Substitutions in a minibinder against a Methylobacterium DUF1902 protein

The starting design is a 71-residue helical minibinder that lays its first two helices across the strands of a DUF1902 domain-containing protein from Methylobacterium. All structures and binding outcomes here are computational estimates, and none has been measured.

Target: MLKFQLRILHRRTTNGGMDTHSEWLTVRTTTEAVAQAEERISQVLAGQAGIGMLSDERDTLIWSVRHDLPKPTDLG

Starting design: SKEEEEEIREYAHYVLEEYKGSSPETVLSAVKFIFHNEFGLTDEEVLELLIRILRKNNPPYFKKLLEYLGL

Predicted structure:
């Protein structure tokens, strides 16, 4: 099993600023980690703005996504 | 755009807070990855962003970053 850390910066509409969220994912493959991260990011952000970040056990970032702004892939 | 520049600075503050306690190498690598991937910043633009924030907000850490870079 592989372990990844998912960090989510959540831009809240109340109180201003951002909340942070961090959790570990234990999966068989990196592809599974990205899929779980996308699902979890959608749940946490709930249609609000934010950035999700996925890093390996060495704290090397391997993937990120930004929500709530149009991106080429989000429109297509 | 001015809105995107403000958003970039806001995210940078929180990314740096999330990575506090990490080495300059780890922080630089993370910030380069995120801001290149999500906002298209060059390495030079990322470095300028970090210098601006850390010089003001965390001078001891800013000094460590300069030492890491050999400056």

Target residues are labelled as such, and all others are the binder's. On helix 1, E7, E10 and E18 pair with target arginines, while Y11 and Y14 cover target L9 and M18. On helix 2, I34 meets target I51, M53 and L61, and N37 and E38 hydrogen-bond to target S64. Each step is compared with the reference, the best design so far.

Step 1 is T26K+F39W, both in helix 2. T26 grazes target D59, and F39 rests against target I51 and R66. Predicted binding is essentially unchanged. K26 hydrogen-bonds to the target R58 backbone and W39 keeps the same partners, but Y11, Y14 and I34 lose contacts, possibly offsetting any gain.

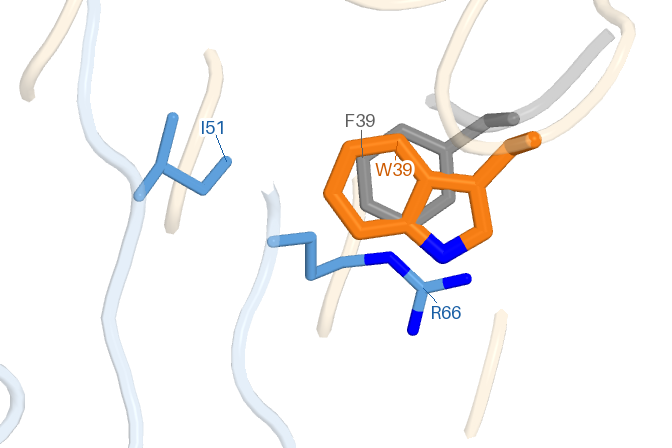
F39W beside target I51 and R66, with the old side chain gray, the new one orange and target residues blue. Throughout, dashed lines are the polar contacts of just the one model drawn; only those that persist from model to model count as bonds in the text.

Step 2 is Y19F+I34V. Y19, in helix 1, hydrogen-bonds to target R7, and I34 touches target I51, M53 and L61. The variant is a better predicted binder and becomes the reference. F19 lies against target R7, D59 and L61, V34 keeps target I51 and M53, and V15 now reaches target M53. The trimmed side chains may let this hydrophobic patch fit more closely, though neither is tested alone.

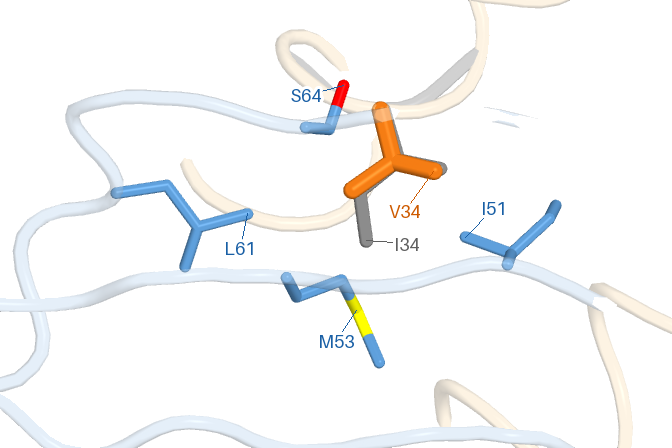
I34V with target I51, M53, L61 and S64.

Step 3 is Y14F+N37A. Y14 touches target L9, G17 and M18 and hydrogen-bonds to the target M18 backbone, while N37 bonds to target S64. The result is a far poorer predicted binder. F14 keeps only target L9 and M18, and A37 scarcely reaches target S64. Removing polar groups from both helices together may be the cost.

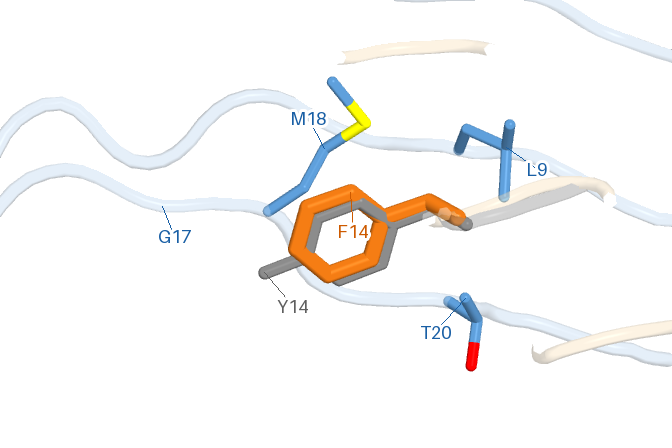
Y14F with target L9, G17, M18 and T20.

Step 4 is F33Q+E38H, in helix 2. F33 covers target L61, I62 and W63, and E38 runs along target S64, V65 and R66, hydrogen-bonding to each. This gives a better predicted binder, and both substitutions carry forward. Q33 touches only target L61, while H38 keeps its neighbours and the bonds to target S64 and R66. E7 gains a salt bridge to target R66, perhaps because a competing acid is gone, and F19 shifts from target L61 to M53. The Y14 backbone bond and the N37 bond to the target S64 side chain disappear, so neither seems essential.

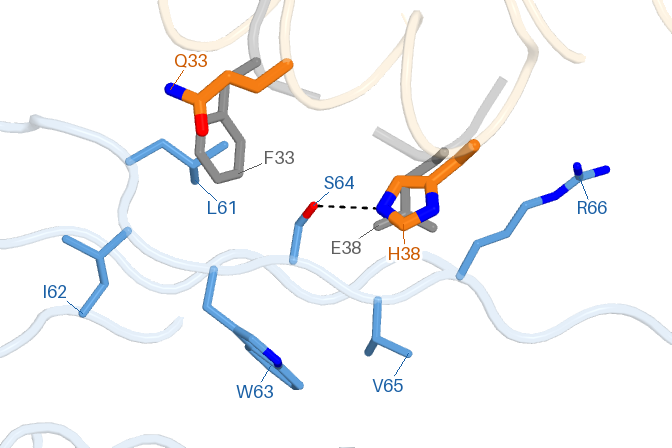
E38H and F33Q with target L61, I62, W63, S64, V65 and R66.

Step 5 is S22A+H36K. S22, in the loop between the helices, hydrogen-bonds to target D59, and H36 has no lasting target contact. The variant is about as good a predicted binder as the reference, which stays. A22 loses the bond and K36 finds no partner, while Q33 and H38 gain bonds to the target backbone that may compensate.

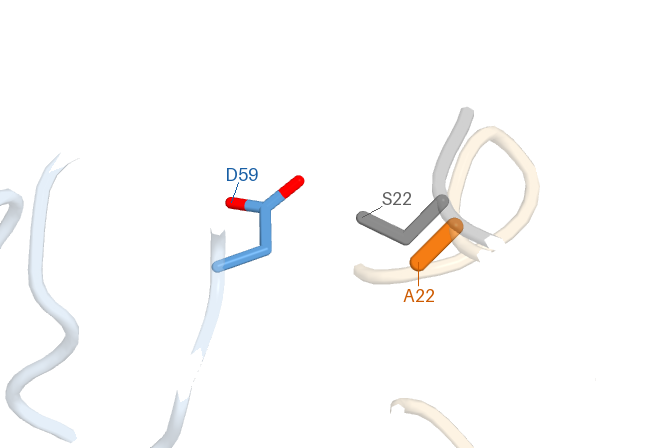
S22A beside target D59.

Step 6 is K64E+L65V, in helix 4, where neither residue steadily touches the target. It yields a poorer predicted binder. The new residues make no steady contact either, so the interface does not explain this. Valine's lower helix propensity or the charge reversal might matter.

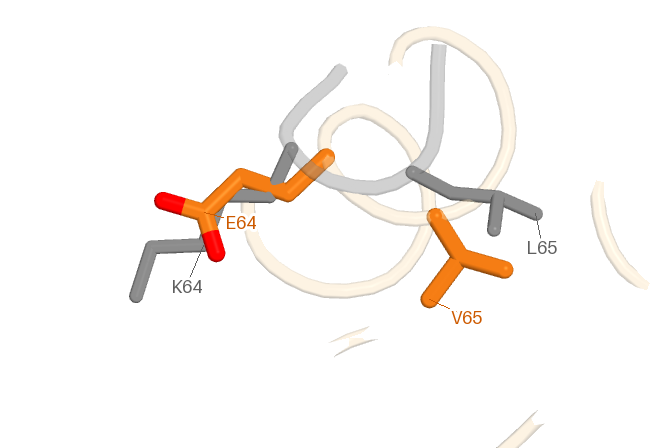
K64E and L65V, with no target residue close enough to draw.

Step 7 is E10D+A30G. E10 forms a salt bridge with target R11 and touches target M18, and A30, in helix 2, brushes target L61. This too is a poorer predicted binder. D10 keeps the bridge but misses target M18, and E7 loses its bridge to target R11. Shorter reach, or glycine loosening the helix, could be responsible.

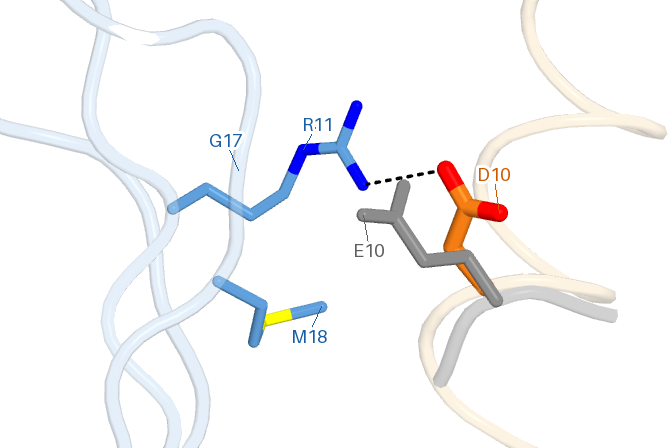
E10D with target R11, G17 and M18.

Step 8 is S22A+P60K, altering the serine bonded to target D59 and a helix 4 proline off the interface. Predicted binding stays level, and the reference holds. A22 only skims target D59 and K60 makes no steady contact. Together with step 5, this suggests the serine's bond is dispensable.

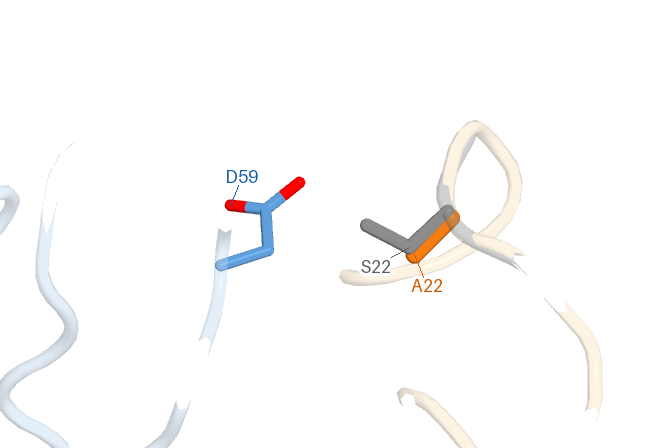
S22A next to target D59.

Step 9 is Y11N+H38Y. Y11 sits among target L9, R11, M18, G50 and I51 and hydrogen-bonds to the target G50 backbone, while H38 lines target S64 to R66. The variant is a much poorer predicted binder. It has no reliable modelled placement, so its contacts cannot be read. Asparagine may underfill the Y11 site, or tyrosine may crowd the target strand.

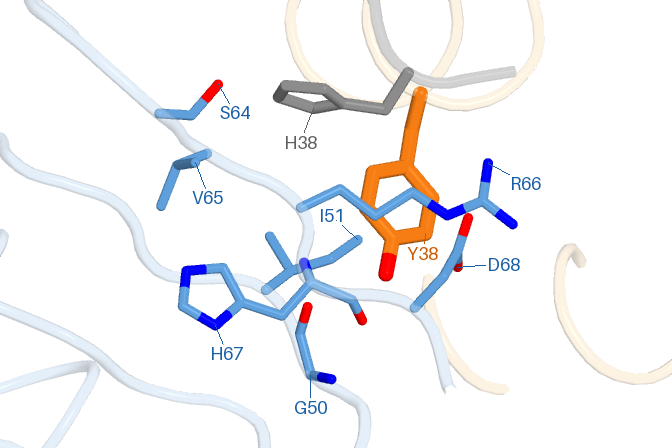
H38Y, with the variant laid onto the earlier design's pose, beside target G50, I51 and S64 through D68.

Step 10 is E10D+Y11F, changing the acid on target R11 and the tyrosine bonded to target G50. A far poorer predicted binder results. D10 keeps its bridge and F11 most of its packing, but the target G50 bond goes, as does E7's bridge to target R66. The drop exceeds that of step 7, which shares E10D, hinting that the hydroxyl matters without isolating it.

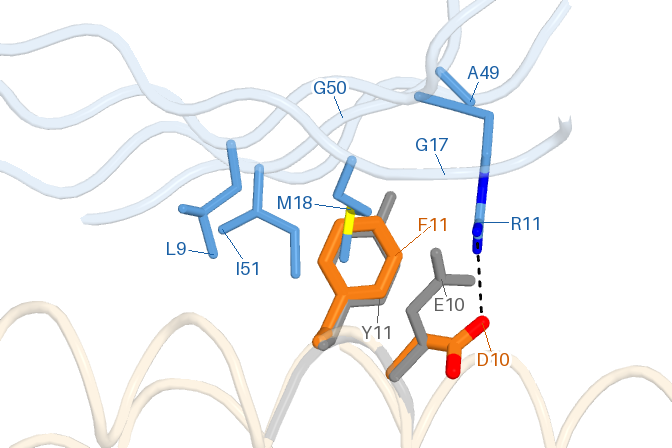
Y11F and E10D with target L9, R11, G17, M18, A49, G50 and I51.

Step 11 is E10F+Y11M, replacing the same pair around target R11 and M18. Again the design is a much poorer predicted binder. F10 touches only target G17, and M11 only target M18 and I51. Hydrophobic bulk apparently cannot replace the lost salt bridge and backbone bond.

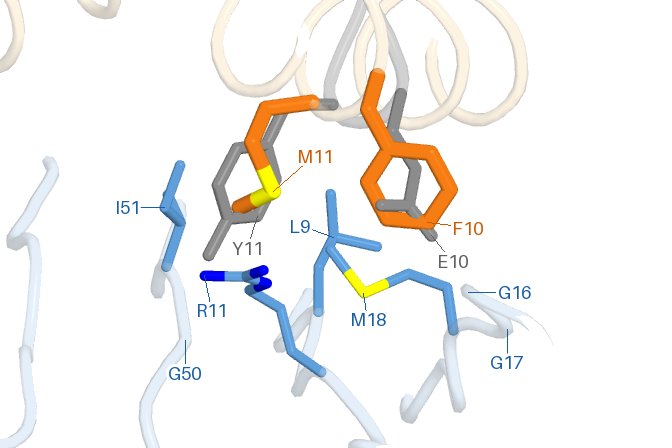
Y11M and E10F with target L9, R11, G16, G17, M18, G50 and I51.

Step 12 is E10N+F39Y. E10 pairs with target R11, and F39 contacts target I51 and R66. The pair makes a poorer predicted binder. Neutral N10 forms no salt bridge, and Y39 keeps target R66 but leaves target I51. Either loss could account for it.

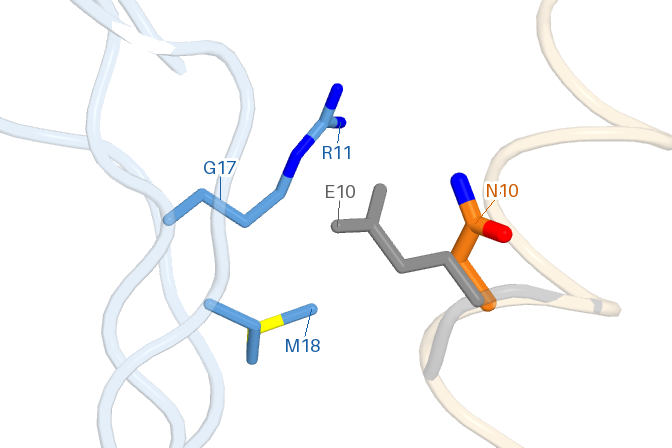
E10N with target R11, G17 and M18.

Step 13 is A30K+F39M. A30 lightly touches target L61, and F39 spans target I51 and R66. This is a far poorer predicted binder, and its position on the target is uncertain. Lysine may be too long for the space, or methionine may lack the flat face that phenylalanine and tryptophan offer.

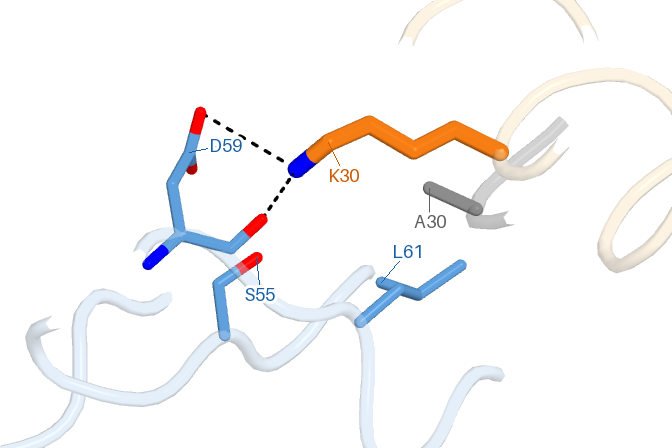
A30K with target S55, D59 and L61.

Step 14 is E10Y+Y11I, at the residues bonded to target R11 and G50. It gives a much poorer predicted binder. Y10 touches target M18 and I11 touches target L9, M18 and I51, but both polar links are gone, along with E7's bridge to target R66. Packing alone again seems insufficient.

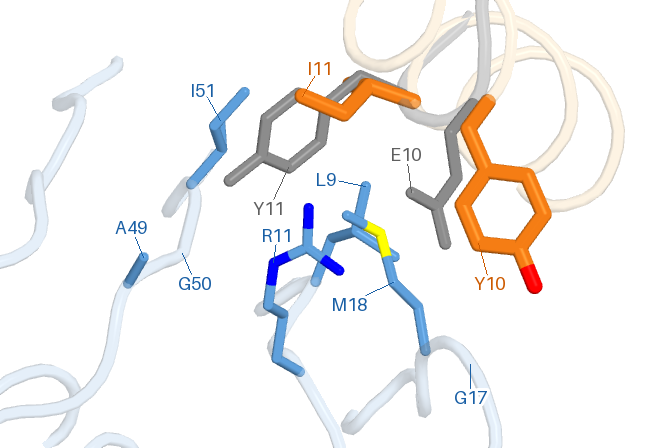
Y11I and E10Y with target L9, R11, G17, M18, A49, G50 and I51.

Step 15 is E10A+F39R, replacing a partner of target R11 and the ring against target I51 and R66. The outcome is a far poorer predicted binder, with no dependable docked arrangement. Removing an acid and adding a base near target arginines is plausibly unfavorable.

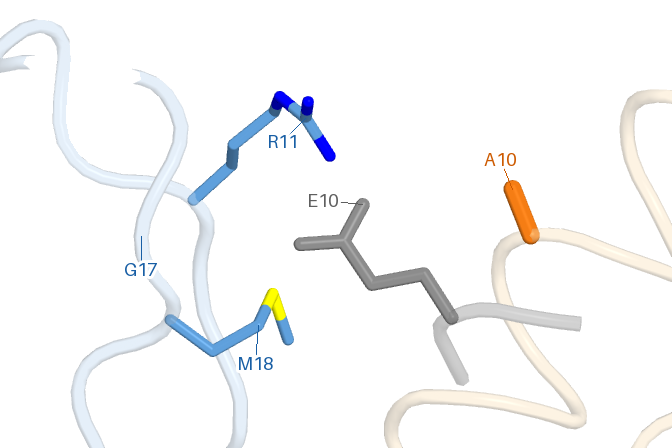
E10A with target R11, G17 and M18.

Step 16 is E7Y+F19N. E7 bridges target R11 and R66, though it lies near the like-charged target D68, and F19 touches target R7, M53 and D59. The variant is a much poorer predicted binder and cannot be placed with confidence. It probably weakens charge pairing at one end of helix 1 and packing at the other.

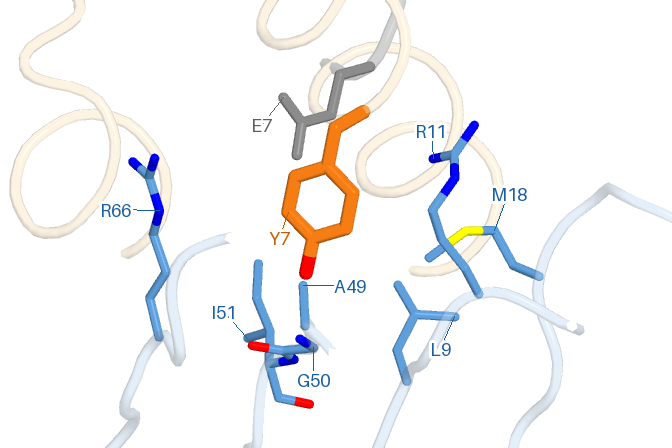
E7Y with target L9, R11, M18, A49, G50, I51 and R66.

Step 17 is S22Y+T26Q, changing residues that both contact target D59. This makes a far poorer predicted binder. Y22 hydrogen-bonds to target R7 and D59 and Q26 to the target R58 backbone, while F19 loses target D59. The added bonds do not explain the drop, though crowding at this loop might.

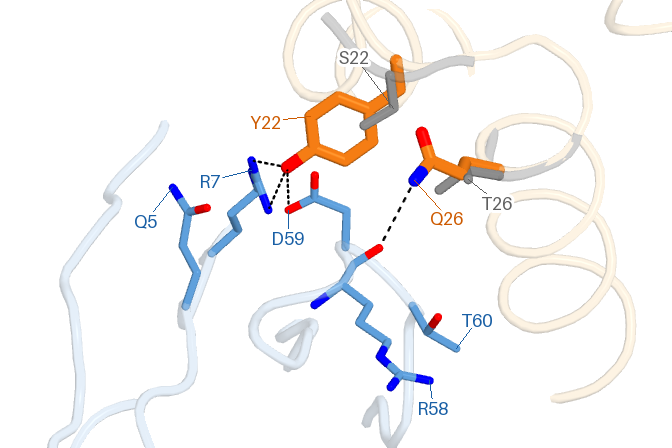
S22Y and T26Q with target Q5, R7, R58, D59 and T60.

The best design overall is that of step 4, carrying Y19F+F33Q+I34V+E38H. It is a far better predicted binder than the start, with a confidently modelled interface.

Final design: SKEEEEEIREYAHYVLEEFKGSSPETVLSAVKQVFHNHFGLTDEEVLELLIRILRKNNPPYFKKLLEYLGL

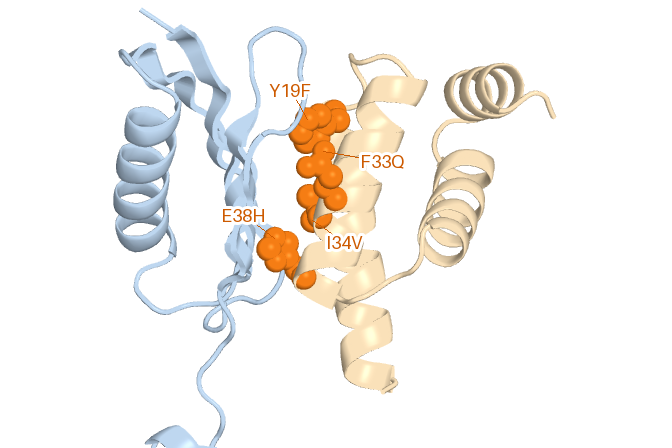
The final complex, with the target pale blue, the binder pale orange and side chains that differ from the start as orange spheres.

Because substitutions came in pairs, single-position preferences remain inferences. The predictions favor glutamates at 7, 10 and 18, facing target R66, R11 and R7, and a tyrosine at 11 that both fills the site near target L9 and I51 and bonds to the target G50 backbone. They favor Y14 over target M18, nonpolar V15, F19 and V34 around target M53, and an aromatic ring at 39 against target I51 and R66. Along target L61 to R66, they favor Q33 with H38, and N37 retained. Position 22 tolerates alanine. The predictions argue against shortening or neutralizing E10, replacing Y11 or A30, placing a positive charge at 39, or enlarging 22 and 26 together.